Client: My target is a DUF4388 domain-containing protein from an Acidobacteriota bacterium, and my design is an 88-residue minibinder.

Target: MIFNTTRDKSPQKIRTDVTFAGNLAYVSIFDAVQTIENSRMTGLLIVRSKLHLASVSFNEGTIVDAEANSHNGIKAFREIIEVNSGTFKFTNSETEFAVVISITSNMNFLFDVLTELDNERAKKQGLRNLKDEDF

Starting design: MTPEELEREGEAAYRAIAREVDRELGPDAEEAHLARIALRRARRLGRSQVRQAERAGRPPTRSDLEFAVSAMWDLKDMAVEELRRRRR

Predicted structure:
């Protein structure tokens, strides 16, 4: 590699820019997850939206963790899956991540998360005071 | 590398990249605050990878550090790019 070293070496540097990136207006989070799964990539999907700077961790194409704001794991992934605008970038890692979300199929996991979100919404819409306020 | 050396280098990288965040975005900008939070999370992920290597009996390597540093640079670049779009 030929470069000037007058300051710290520029960090493009080590990655050789093999990252996978896109705009959520054109490539959804579902599309990105599928691409990572099909290629069995290990690394970190960074997601930038207006309100979030978040990440999803993958081991050999499988989702294993997520972080968003003050949450991690499944809670964080619930916030991330609802993002529909912004950008993303995938950074490869040679080392696997700790498994916080234990799954065997990304698609089944995505379905389960959406189902749980719908169930939580139904509970809140059921709007029952659990206390006997009427009595 | 020892875990202590990796920790020191990771902290130095965080500080350097956080300075670039502050320089490019303004230290009081909301975008800079969000970016610095995300940098700290990426640093924590790198520390977790080092701990995972140690648990497995594998000495941590510079490659574990390089992942965290690469992620922090990506976070900074994405934050700067977003600000530039908004200013146009």
């Amino acid at each position: 590699m030929i470069f000037n070293t007058t300051r710290d070496k520029s960090p493009q540097k080590i990655r050789t820019d093999v990252t996978f990136a896109g705009n959520l207006a054109y490539v959804s989070i579902f599309d990105a997850v599928q691409t990572i799964e099909n290629s069995r990539m290990t690394g970190l999907l960074i997601v930038r939206s207006k309100l979030h700077l978040a990440s999803v961790s993958f081991n050999e194409g499988t989702i294993v963790d997520a972080e968003a704001n003050s949450h991690n794991g499944i809670k964080a992934f619930r916030e991330i899956i609802e993002v529909n605008s912004g950008t993303f970038k995938f950074t490869n890692s040679e080392t696997e991540f700790a498994v916080v979300i234990s799954i065997t199929s990304n698609m089944n996991f995505l379905f389960d998360v959406l189902t749980e979100l719908d169930n939580e919404r139904a509970k809140k819409q059921g709007l029952r005071n659990l206390k006997d306020e009427d009595f | 590398m020892t875990p202590e050396e990796l920790e020191r280098e990771g902290e130095a990288a965080y500080r350097a990249i956080a300075r670039e965040v502050d320089r490019e975005l303004g230290p009081d900008a909301e975008e800079a605050h969000l970016a610095r939070i995300a940098l700290r999370r990426a640093r924590r992920l790198g520390r977790s990878q080092v701990r995972q290597a140690e648990r497995a009996g594998r000495p941590p390597t510079r490659s574990d550090l390089e992942f965290a540093v690469s992620a922090m640079w990506d976070l900074k670049d994405m934050a700067v790019e977003e600000l530039r779009r908004r200013r146009r």

How does it sit?

Consultant: Everything I say about structure and binding comes from prediction, with no measurement behind it. The binder's second and third helices lie across the target's strands. Binder Ala38, Leu45, Phe67, Leu75 and Met78 cover a hydrophobic patch formed by target Leu44, Ile46, Leu53 and Phe97, with polar contacts around the edge.

Client: What happens with binder Ala16 to Arg, in helix 1, where alanine has no lasting target contact?

Consultant: It ranks about the same, so Ala16 stays. Arginine also remains out of the target's reach.

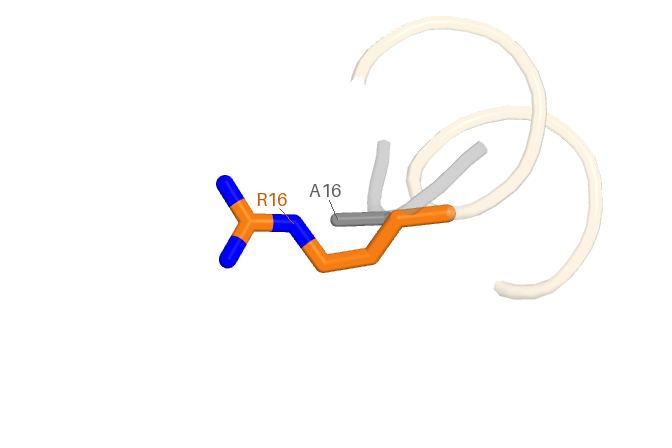
Ala16 to Arg, with the old side chain gray and the new one orange; target residues, blue in other close-ups, are too distant to appear. Here and below, any dashes link polar atoms that lie close in one sampled model; the text follows the consensus of the predictions, so the two can differ.

Client: And Glu82 to Lys in helix 3? The glutamate just grazes target Arg48.

Consultant: Predicted affinity decreases sharply, and Glu82 stays. No reliable binding arrangement emerges, possibly because lysine brings a positive charge beside target Arg48.

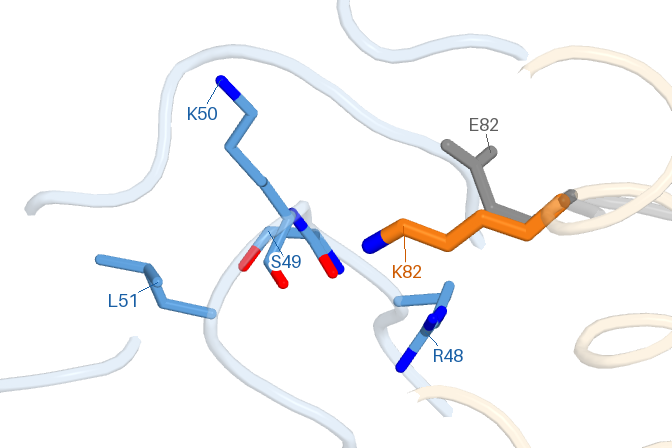
Glu82 to Lys, overlaid on the earlier pose, near target Arg48 and Lys50.

Client: Leu75, in helix 3, rests against target Ile46 and Leu53. What about Leu75 to Ile?

Consultant: Computed binding goes up greatly, making this the best design so far. Isoleucine touches the same residues, so its different branching may simply fit them better. Elsewhere, binder Ser63 settles against target Glu94, and binder Arg86 approaches the like-charged target Arg48.

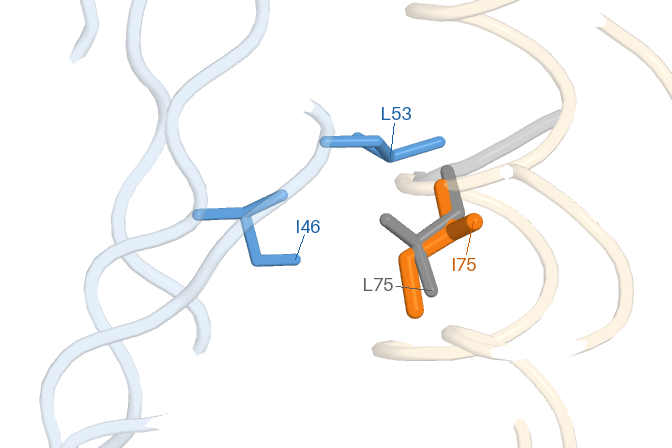
Leu75 to Ile beside target Ile46 and Leu53.

Client: Building on Ile75, what about Gln52 to Tyr with Ala71 to Arg? Gln52, in helix 2, hydrogen-bonds to the backbone of target Ala98; Ala71, in helix 3, touches target Thr91.

Consultant: The pair ranks far worse and is dropped. The binder has no dependable placement. Either larger side chain could crowd the interface, but this step cannot separate them.

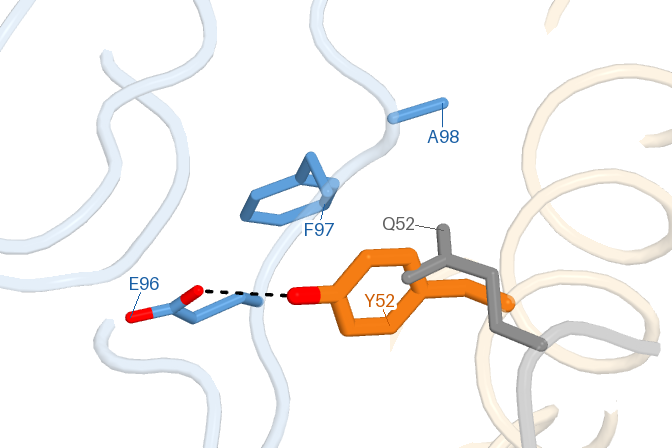
Gln52 to Tyr near target Glu96, Phe97 and Ala98.

Client: Next is Leu45 to Phe with Ser63 to Glu. Leu45, in helix 2, touches target Leu44 and Phe97; Ser63, in helix 3, hydrogen-bonds to target Glu94.

Consultant: Computed binding goes down steeply, so neither is kept. The complex is too uncertain to read contacts from. Crowding by phenylalanine and repulsion between the glutamates are both plausible.

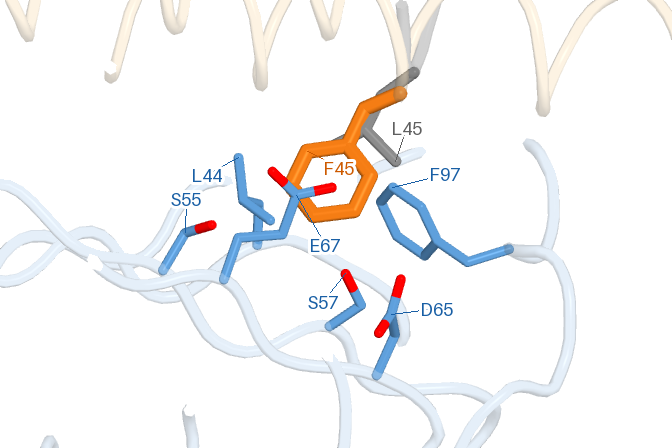
Leu45 to Phe near target Leu44 and Phe97.

Client: What about Gln52 to Arg alone, at that backbone bond to target Ala98?

Consultant: It ranks far worse, and Gln52 stays. Arginine bonds to the backbone of target Glu96 and lies against Phe97 and Ala98, while binder Arg58 bonds to target Thr95. These contacts don't explain the decline.

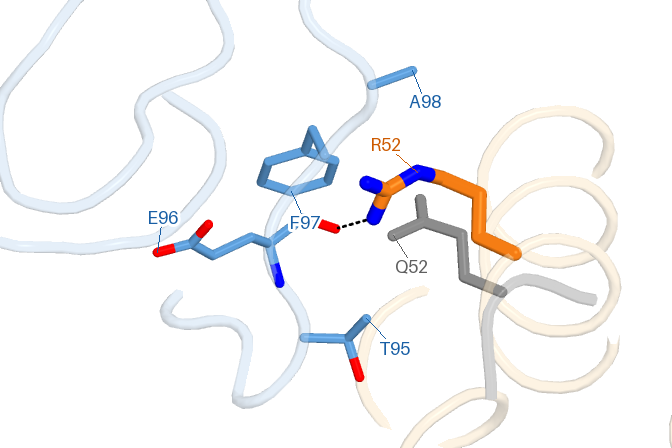
Gln52 to Arg beside target Glu96, Phe97 and Ala98.

Client: And Gln52 to Asn with Glu82 to Gln? Gln52 still bonds to target Ala98, and Glu82 now leans on target Arg48.

Consultant: Predicted affinity decreases greatly, and both are dropped. No trustworthy pose results. Asparagine may be too short to reach the backbone, and glutamine lacks the negative charge that may suit target Arg48.

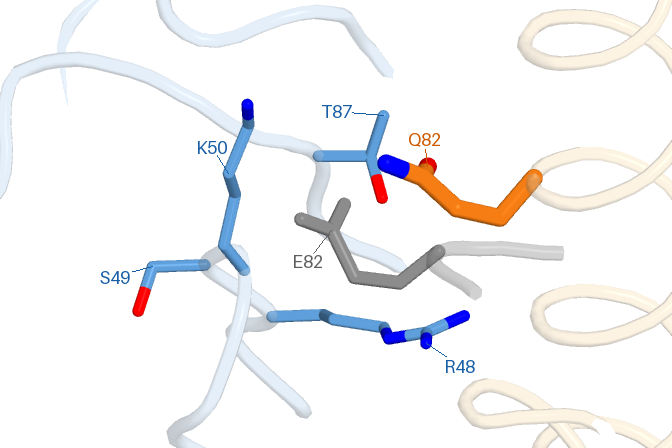
Glu82 to Gln near target Arg48 and Lys50.

Client: How about Glu20 to Asp with Arg41 to His? Glu20, in helix 1, has no regular target contact. Arg41, in helix 2, forms a salt bridge with target Glu67, touches Ala68 and bonds to the Asn69 backbone.

Consultant: This ranks far worse and is set aside. Asp20 stays off the interface, while His41 hydrogen-bonds to target Ser55 and Glu67. The binder shifts, and its Gln52 loses the bond to target Ala98. Histidine is the likelier cause, though it isn't isolated.

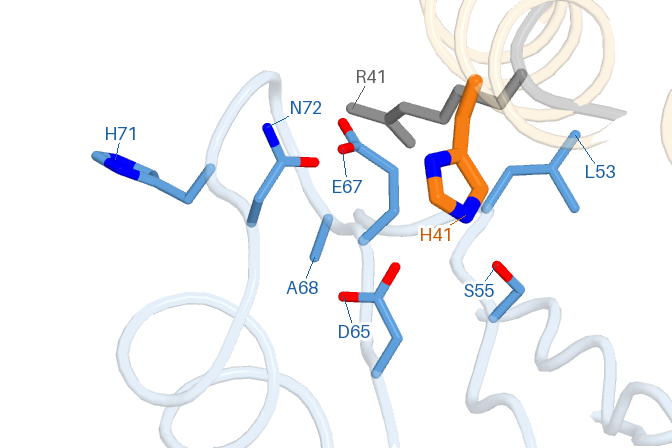
Arg41 to His near target Ser55 and Glu67.

Client: What does Leu45 to Phe do alone, where leucine meets target Leu44 and Phe97?

Consultant: Computed binding goes down sharply, so Leu45 stays. The binder finds no convincing placement, suggesting too little room for the ring. This mutation could account for the earlier paired result without any help from Glu63.

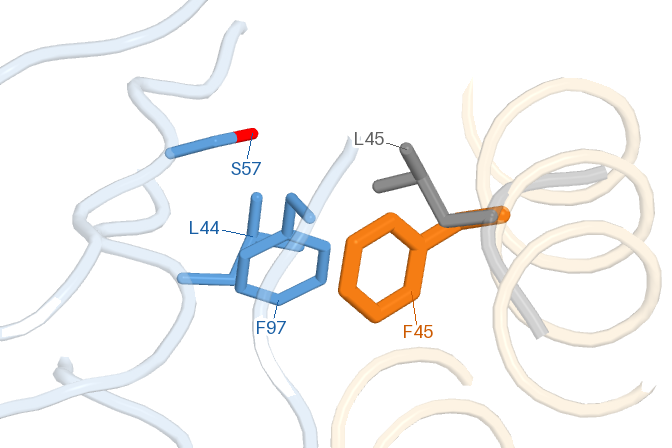
Leu45 to Phe, overlaid on the earlier pose, near target Leu44, Ser57 and Phe97.

Client: And Ser63 to Ile? Serine both touches and hydrogen-bonds to target Glu94.

Consultant: Predicted affinity is essentially unchanged, and Ser63 stays. Isoleucine touches target Glu94 without the hydrogen bond, which therefore seems dispensable. Binder Ile75 also loses contact with target Leu53.

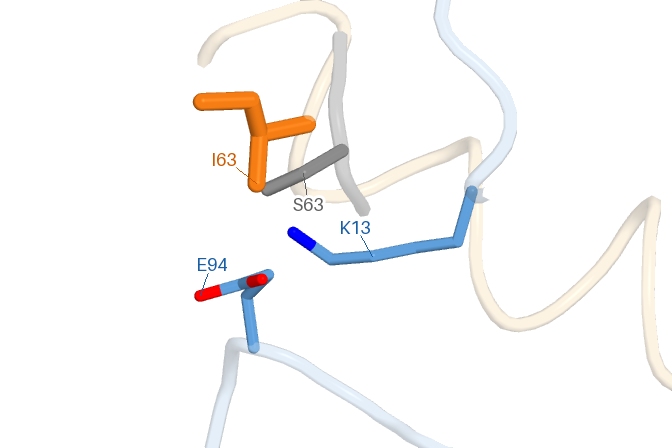
Ser63 to Ile near target Lys13 and Glu94.

Client: Ala38, in helix 2, sits against target Leu53. What about Ala38 to Leu?

Consultant: It ranks far worse, so Ala38 stays. Leucine reaches target Leu53 and Ala54, but the binder shifts. Its Arg41 gains new partners, while the backbone bonds to target Asn69 and Ala98 disappear. A small residue here probably lets the helix sit close.

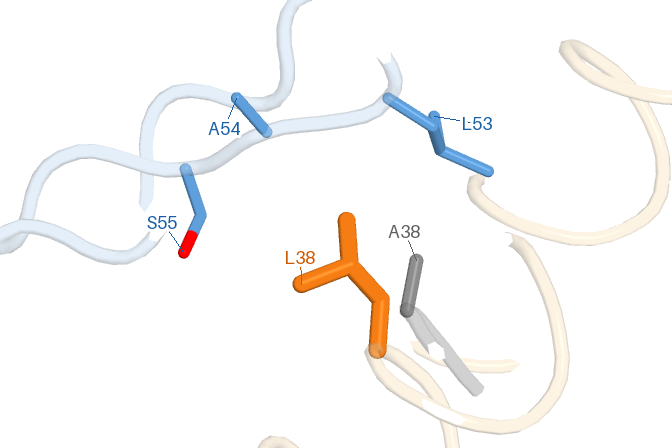
Ala38 to Leu beside target Leu53, Ala54 and Ser55.

Client: What about Arg41 to Phe with Asp74 to Val? Arg41 has its salt bridge to target Glu67; Asp74, in helix 3, forms one with target Lys89 and hydrogen-bonds to Thr91.

Consultant: Predicted affinity increases, and both join Ile75 in the best design so far. Phe41 lies against target Ser55, Asp65 and Glu67, and Val74 against target Val18, Ile46, Lys89 and Thr91. The pose shifts: binder Glu81 now pairs with target Lys89, and binder Arg44 loses its bridge to target Glu67. Broader nonpolar packing may outweigh the lost salt bridges, but neither mutation can take the credit alone.

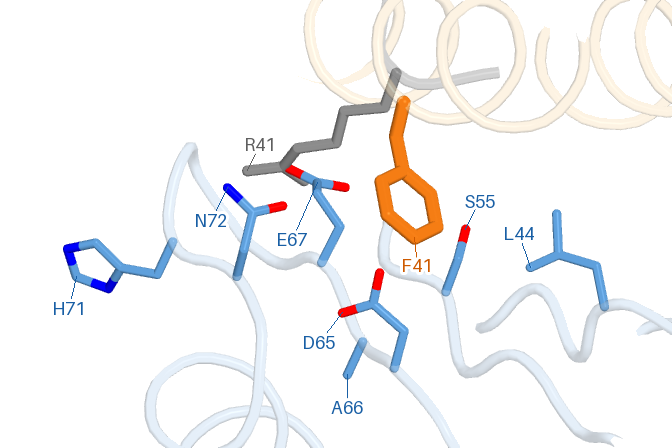
Arg41 to Phe near target Ser55, Asp65 and Glu67.

Client: From there, what about Glu66 to Trp with Trp73 to Thr, both in helix 3? Glu66 forms salt bridges with target Lys13 and Arg15; Trp73 now has no consistent contact.

Consultant: Computed binding holds about level, and neither is carried forward. Trp66 touches target Gln12, and Thr73 has no regular partner. The Glu66 bridges vanish, as does binder Glu81's, so they appear replaceable.

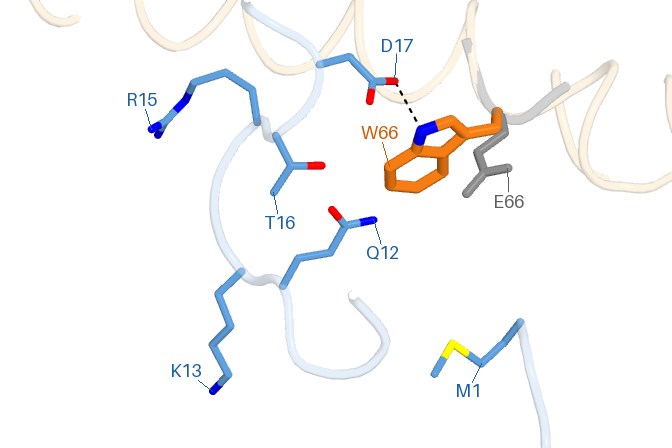
Glu66 to Trp near target Gln12, Lys13 and Arg15.

Client: And Met78 to Tyr? This helix 3 methionine nestles among target Ile46, Arg48, Phe88 and Lys89.

Consultant: Predicted affinity decreases greatly, so Met78 stays. Tyrosine reaches target Leu53 and hydrogen-bonds to Thr87 and the Phe88 backbone, while binder Val74 and Glu81 lose contacts. A rigid ring may fit this site less well than flexible methionine, despite the added bonds.

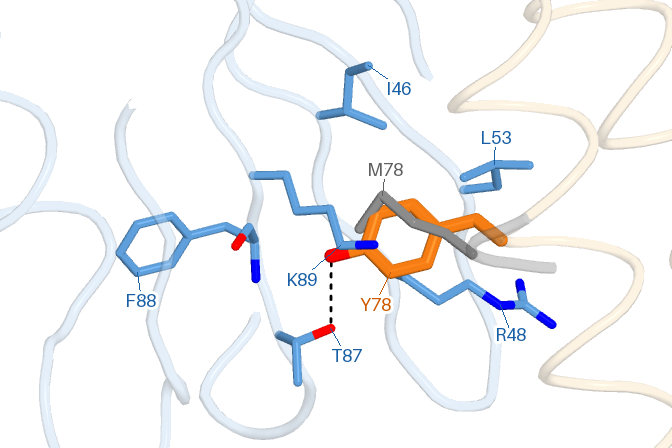
Met78 to Tyr among target Ile46, Arg48, Thr87, Phe88 and Lys89.

Client: Binder Ser48, in helix 2, only brushes target Ala98. What about Ser48 to Arg?

Consultant: That ranks far worse and is dropped. Arginine makes only glancing contact with target Asp65, Ala98 and Val100. Binder Gln52 loses its current backbone bond, to target Glu96, and binder Glu81 loses its salt bridge. Arginine's length or positive charge may disturb this edge.

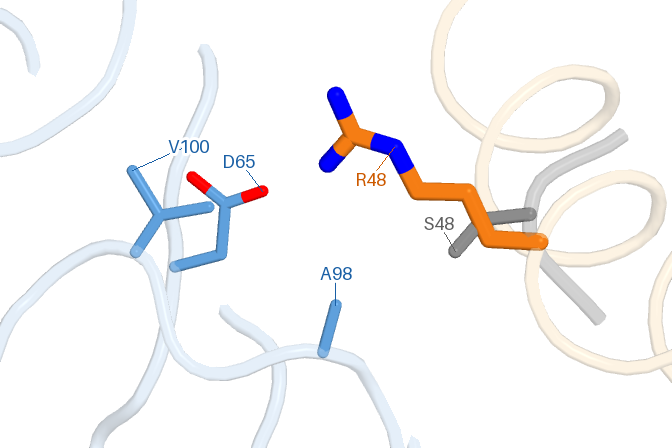
Ser48 to Arg near target Asp65, Ala98 and Val100.

Client: How about Phe67 to Tyr? This helix 3 ring touches target Leu44, Thr91, Asn92, Ser93 and Phe97.

Consultant: Computed binding goes down a long way, and Phe67 stays. Tyrosine keeps those neighbors and hydrogen-bonds to target Thr91 and the Leu44 backbone. However, binder Gln49 loses its hold on target Ser93 and Phe97, and binder Gln52 its backbone bond. Making room for the hydroxyl probably unsettles the neighboring loop contacts.

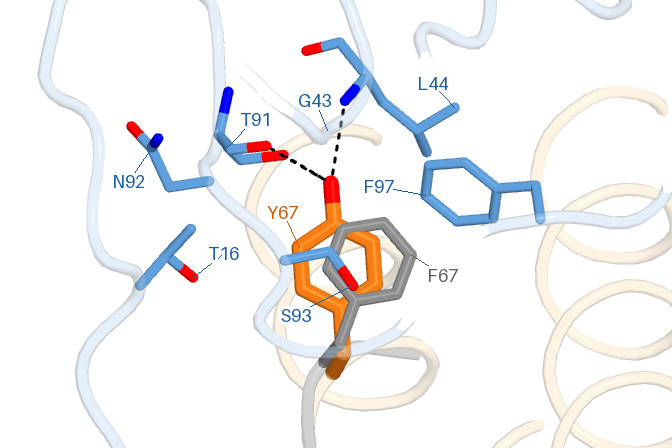
Phe67 to Tyr among target Leu44, Thr91, Ser93 and Phe97.

Client: And Gly46 to Leu with Ser48 to Glu, both in helix 2? Gly46 has no persistent contact, and Ser48 skims target Ala98.

Consultant: The pair ranks about the same, so neither is kept. Leu46 stays off the target, and Glu48 likewise skims target Ala98. Binder Ser63 and Asp64 gain hydrogen bonds to target Glu94 and Thr95, respectively, perhaps offsetting packing lost by binder Val74.

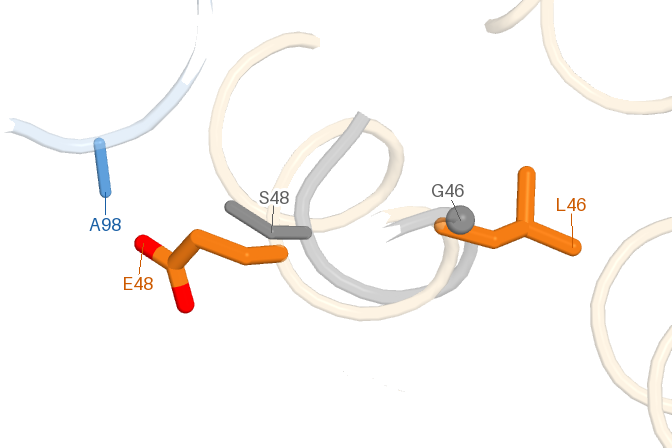
Ser48 to Glu and Gly46 to Leu, with target Ala98.

Client: Which design is best overall?

Consultant: The one carrying Leu75 to Ile, Arg41 to Phe and Asp74 to Val. It ranks far better than the start, and its interface is predicted with confidence.

Final design: MTPEELEREGEAAYRAIAREVDRELGPDAEEAHLARIALRFARRLGRSQVRQAERAGRPPTRSDLEFAVSAMWVIKDMAVEELRRRRR

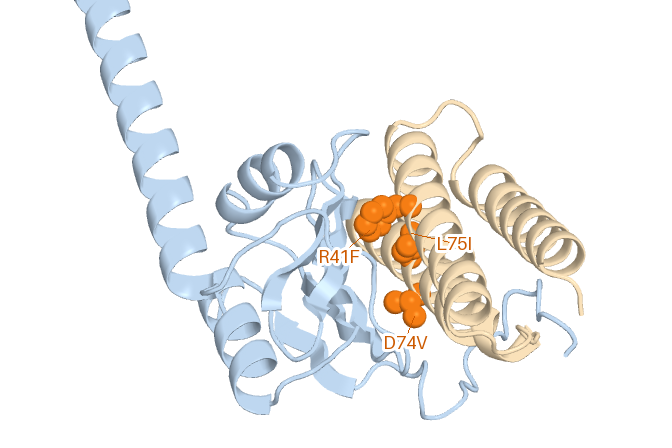
The whole final complex, with the target pale blue, the binder pale orange, and the changed side chains Phe41, Val74 and Ile75 as orange spheres.

Client: So what does this target want from a binder?

Consultant: The predictions favor closely fitted nonpolar side chains over the target's strands. On the binder, that means small Ala38 against target Leu53, Leu45 and Phe67 against target Leu44 and Phe97, and branched Ile75 and flexible Met78 over target Ile46. Ile75 is the only gain traced to a single mutation; Phe41 and Val74 are favored as a pair.

Around that core, they favor keeping binder Gln49 and Gln52 along the target loop from Ser93 to Ala98, and acidic Glu82 near target Arg48. Binder positions 16, 46, 63, 66 and 73 appear more tolerant, though some changed only in pairs.

They disfavor extra bulk at binder positions 38, 45, 67 and 78, arginine at 48 or 52, and lysine at 82. Added hydrogen bonds are no guarantee: tyrosine makes new ones at both 67 and 78, yet predicted affinity decreases sharply each time.